# A minibinder against a bacterial NYN domain-containing protein

A phenylalanine projecting from a helix marked the binding site on the target, a bacterial NYN domain-containing protein. It belonged to a hydrophobic patch bordered by arginine-rich loops. The structures and binding effects described here were all computed rather than measured, and may be mistaken.

Target sequence: MSQRKTYLLVDGENIDATLGMNVLGRRPNPDERPRWDRITAFAAQVWGQDVVPLFFLNATSGQMPMPFVQALLAMGYRPIPLAGSATEKVVDIGIQRTLDALAERDGDVLLASHDGDFLPQIEALLGSDRKVGLLAFREFVNAKFAELGARGLETFDLEGDAAAFTTLLPRVRIIPLEEFDPVRYL

Starting binder, 93 residues: SSNEEIREKYLNYFEQLFDELEDALKEGDEELIDNVLSFMIGLFEVYLKKLKNPKADEYIRRIEKIIRELMSGKINYKQLRRKVRELLREAAQ

That phenylalanine, target F68, shared the patch with W36, P67, A71, L72, A74 and M75. The binder's second helix lay across it and reached target R27, R33, R35 and R38, flanked by the first and third helices. Each round was made from, and compared with, the parent, meaning the best design up to that point.

## The edge and middle of the site

In round 1, the binder with Y10R was predicted to match the parent. Y10, on the first helix, had only grazed target A74, whereas arginine formed a hydrogen bond to its backbone. A bond at the edge of a site competes with water, which may explain the lack of benefit. Y10 was retained.

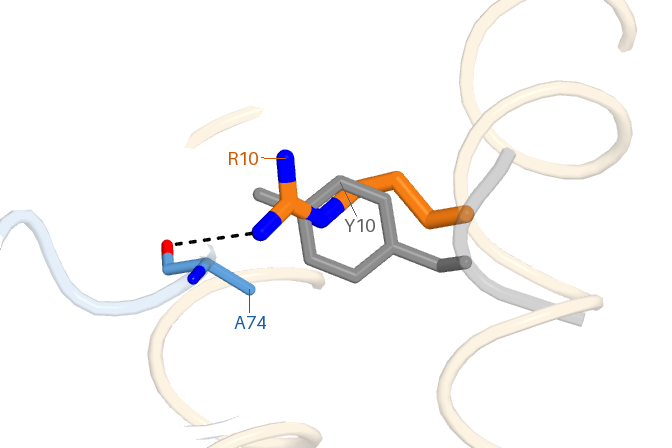
Y10R beside target A74, with the old side chain in gray, the new one in orange and the target in blue. Only one of the repeated predictions is pictured each time, with dashes for its possible hydrogen bonds; a bond that most other predictions lack is treated as absent in the text.

Round 2 introduced V46F, which left the parent as the better predicted binder. V46, on the second helix, rested against target D37 and M75, and phenylalanine kept both while also reaching A74. The added contact did not explain the setback, though the ring may have been too bulky to sit comfortably. Valine stayed.

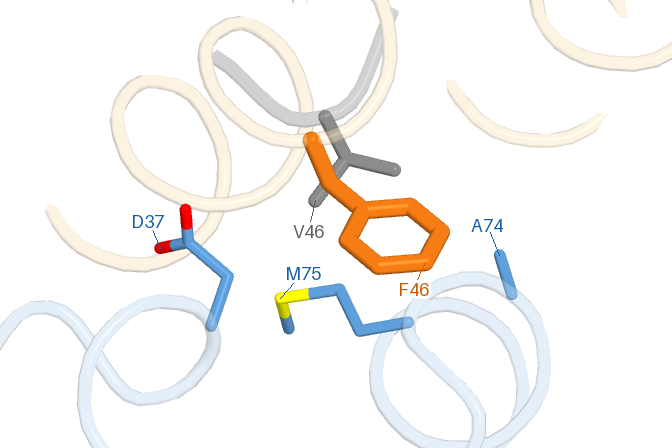
V46F with target D37, A74 and M75.

Round 3 combined Q16G and I60L and gave a stronger predicted hit than the parent. On the first helix, glycine gave up most of the contact Q16 had made with target P67. On the third, I60 had no consistent target partner, and leucine only brushed R38 and T166. These contacts offered no clear reason for the gain, and neither substitution was tested alone. Both were carried forward.

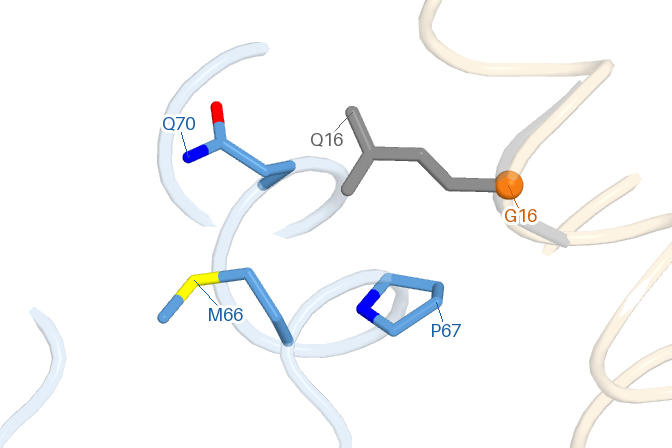
Q16G with target M66, P67 and Q70.

In round 4, the binder with G42L was predicted to underperform the parent by a wide margin. G42, on the second helix, lay just within reach of target R35, D37 and M75. Leucine pressed against R35, W36 and M75, but binder Y13 lost its contact with target A74, and binder E31 its salt bridge to target R33. A side chain here probably forced the binder to sit differently, and glycine was kept.

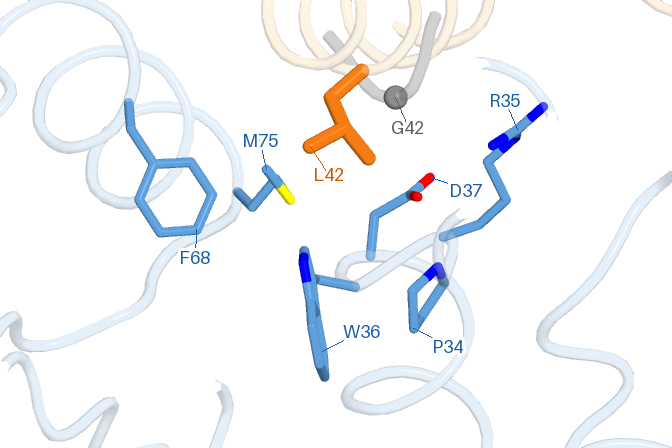
G42L among target P34, R35, W36, D37, F68 and M75.

## The charged rim and the aromatic cluster

With E30W in round 5, the parent was matched in predicted binding. Binder E30, early in the second helix, had lain against target R27 and formed a salt bridge with it. With tryptophan, the link became a backbone hydrogen bond, and binder D34 and N35 lost their polar bonds to target R33. The rim seemed to tolerate some rearrangement, but the substitution was not adopted.

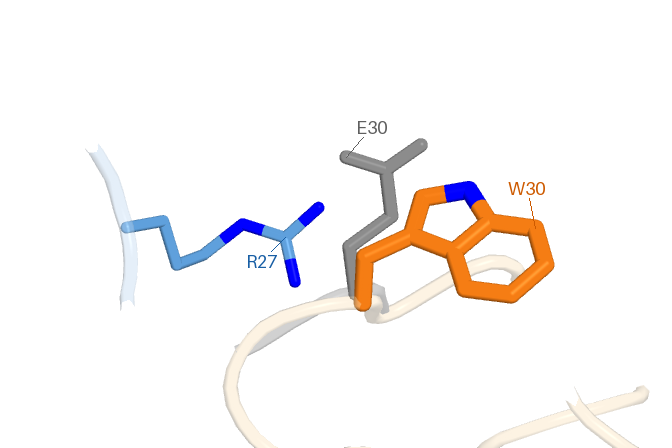
E30W next to target R27.

Round 6, V46N, produced a hit computed to be comparable to the parent. Asparagine preserved valine's contacts with target D37 and M75 and added a hydrogen bond to D37. Elsewhere, binder D34 lost its salt bridge to target R33, and binder F39 its contact with target W36. Together with V46F, this suggested that size mattered more than polarity at position 46. The parent was unchanged.

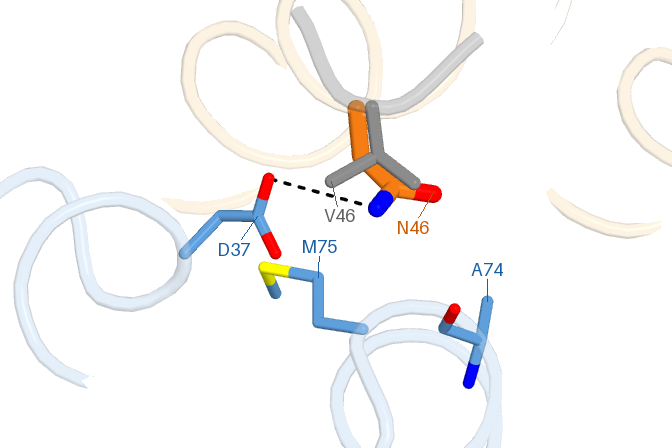
V46N with target D37, A74 and M75.

In round 7, the binder with F39A fell far below the parent in predicted binding. From the middle of the second helix, F39 had nestled among target W36, F68, A71 and L72. Alanine reached only F68, and binder L32 and N35 also lost their hold on that ring. Removing the large side chain probably left a hollow in the hydrophobic core of the interface, and the substitution was dropped.

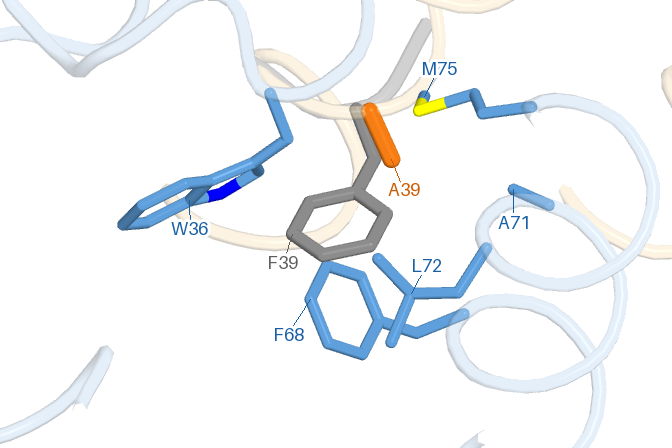
F39A among target W36, F68, A71, L72 and M75.

Round 8 paired F39K with R68H, leaving the parent as by far the better predicted binder. The pair removed both the ring that fitted into the target's patch and the third-helix arginine that formed a salt bridge with target D31. The variant could not be placed reliably, so its new contacts were unknown. Burying a charged lysine would plausibly be costly, but its effect could not be separated from that of R68H. Neither was kept.

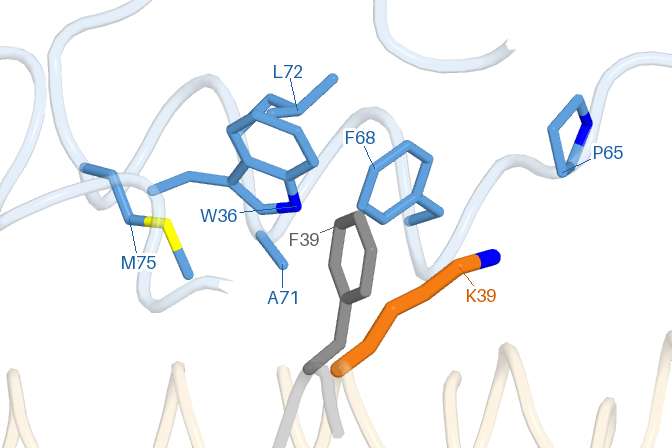
F39K with target W36, P65, F68, A71, L72 and M75.

Round 9, E31D, yielded a predicted hit on a par with the parent. Binder E31 had formed a salt bridge with target R33, while the shorter aspartate only skimmed target R27. Binder S38 also lost its hydrogen bond to the backbone of target P30. Neither link appeared decisive, and glutamate remained.

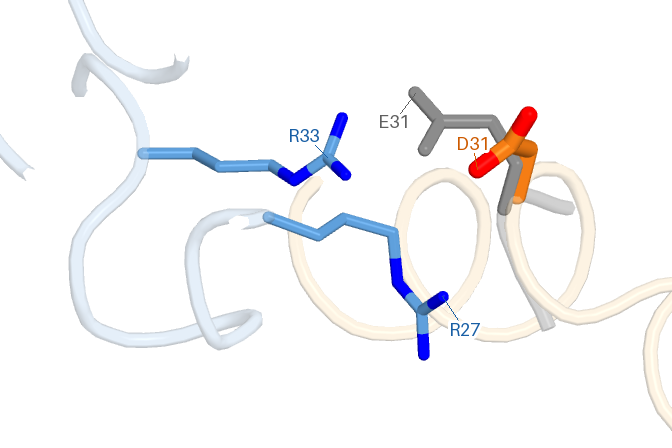
Binder E31D with target R27 and R33.

In round 10, the binder with E20R and G42Q was predicted to underperform the parent. Position 20, on the first helix, made only marginal contact before and after. Glutamine at 42 hydrogen-bonded to the backbones of target P34 and W36 and leaned on R35, W36 and M75, but binder I41 lost its contact with target R35, and binder D34 its salt bridge to target R33. Crowding at 42 would fit the G42L result, although E20R may have contributed. Both were discarded.

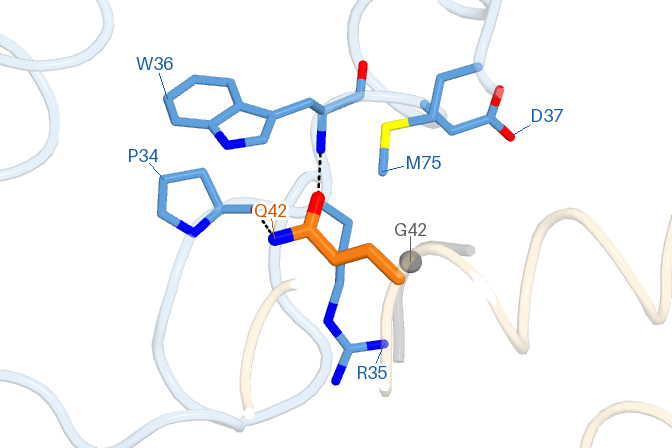
G42Q among target P34, R35, W36, D37 and M75.

## Target F68 and the surrounding polar contacts

With L17F in round 11, the parent was outperformed in predicted binding. L17, on the first helix, had rested on target P67 alone. Phenylalanine extended across P67, F68 and A71, and binder L43 also came against target A71. The ring probably covered hydrophobic surface that leucine had left unused. This design became the parent.

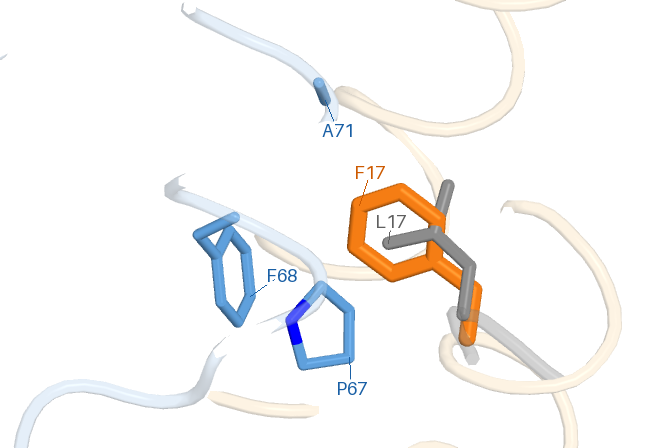
L17F with target P67, F68 and A71.

Round 12 repeated E31D on the new parent and again gave a comparable predicted hit. This time the binder's aspartate made a salt bridge with target R27, replacing glutamate's bridge to R33. The exchange of arginine partners appeared roughly even, and E31 was retained.

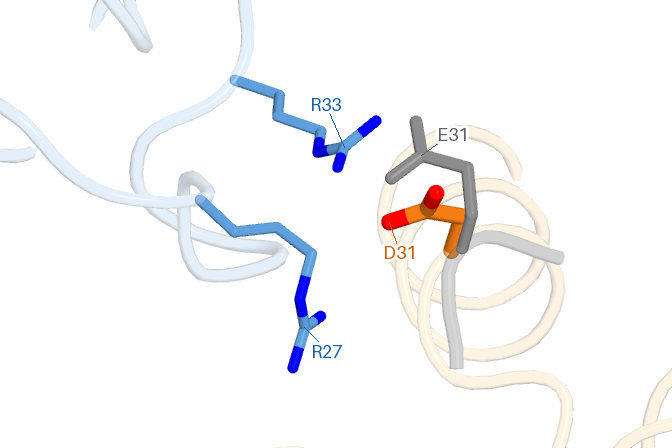
Binder E31D near target R27 and R33.

In round 13, the binder with V36T matched the parent in modelled binding. V36, on the second helix, sat against target F68, which the similarly shaped but more polar threonine scarcely reached. Binder E20 gained contact with that ring, perhaps compensating, while binder N35 lost its hydrogen bond to target R33. Valine stayed.

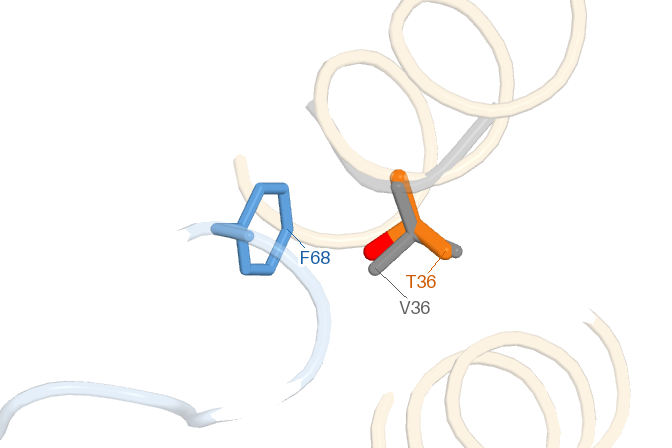
V36T beside target F68.

K49Q, in round 14, left the parent equalled as a predicted binder. Lysine on the second helix had formed a salt bridge with target D37, and neutral glutamine kept only a glancing contact. The charge pair probably contributed little, as is common where water can reach it. The substitution was not carried forward.

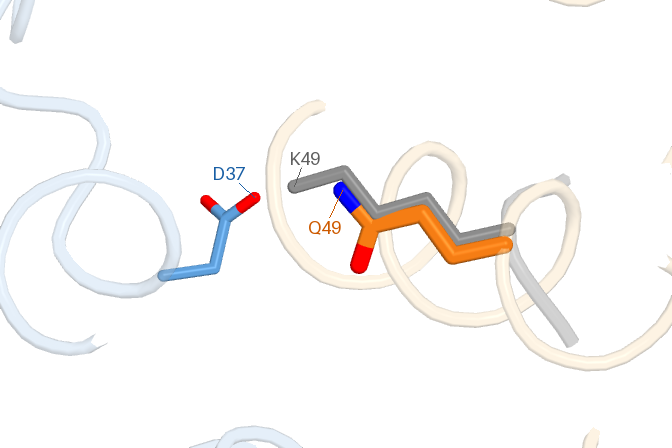
K49Q beside target D37.

Round 15, N35L, gave a hit predicted to be level with the parent. Binder N35 had both touched target F68 and hydrogen-bonded to target R33, and leucine kept only the F68 contact. A more hydrophobic neighbour for the ring may have offset the lost bond. Asparagine remained.

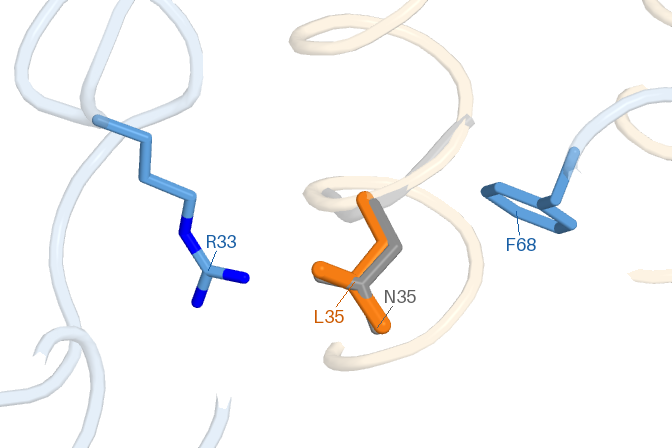
N35L with target R33 and F68.

In round 16, the binder with V36I was expected to bind about as well as the parent. Isoleucine lay against target F68 as valine had, and its extra carbon found no new partner. As with V36T, a modest change to this branched side chain seemed to be tolerated. It was not adopted.

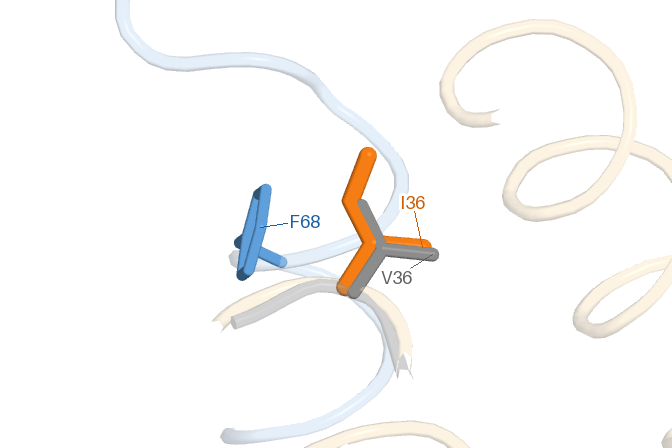
V36I beside target F68.

## The interface as a whole

The best design came from round 11 and carried Q16G, L17F and I60L. It was predicted to bind far better than the starting binder, with a confidently modelled interface.

Final sequence: SSNEEIREKYLNYFEGFFDELEDALKEGDEELIDNVLSFMIGLFEVYLKKLKNPKADEYLRRIEKIIRELMSGKINYKQLRRKVRELLREAAQ

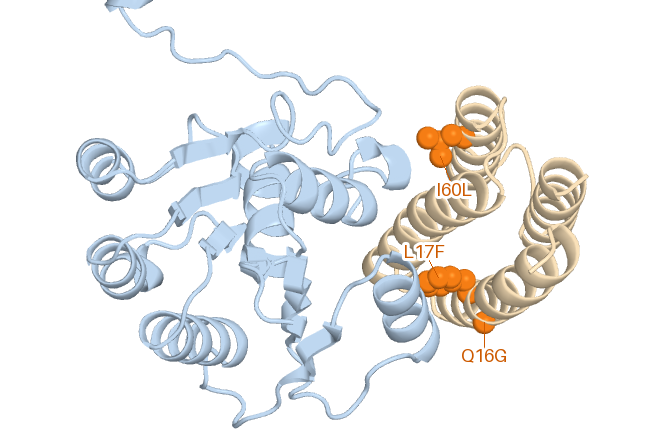
The final complex, with the target in pale blue, the binder in pale orange and the side chains that differ from the start as orange spheres.

The predictions favored aromatic side chains on the target's hydrophobic patch: binder F39 against target W36, F68 and L72, and binder F17 across target P67, F68 and A71. Close by, they favored glycine at binder position 42 and a compact residue, such as valine or asparagine, at 46. G16 and L60 were favored as a pair, with their separate effects unknown.

Around this core, binder E30, E31, D34, E45 and E64 paired with the target's arginines, and binder K49 and R68 with its aspartates. The substitutions tried at binder positions 10, 30, 31, 35, 36 and 49 made little predicted difference, even when they added or removed a polar bond. On these predictions, the changes to avoid were removing the ring at 39 and adding bulk at 42 or 46, even where the larger side chain made new contacts.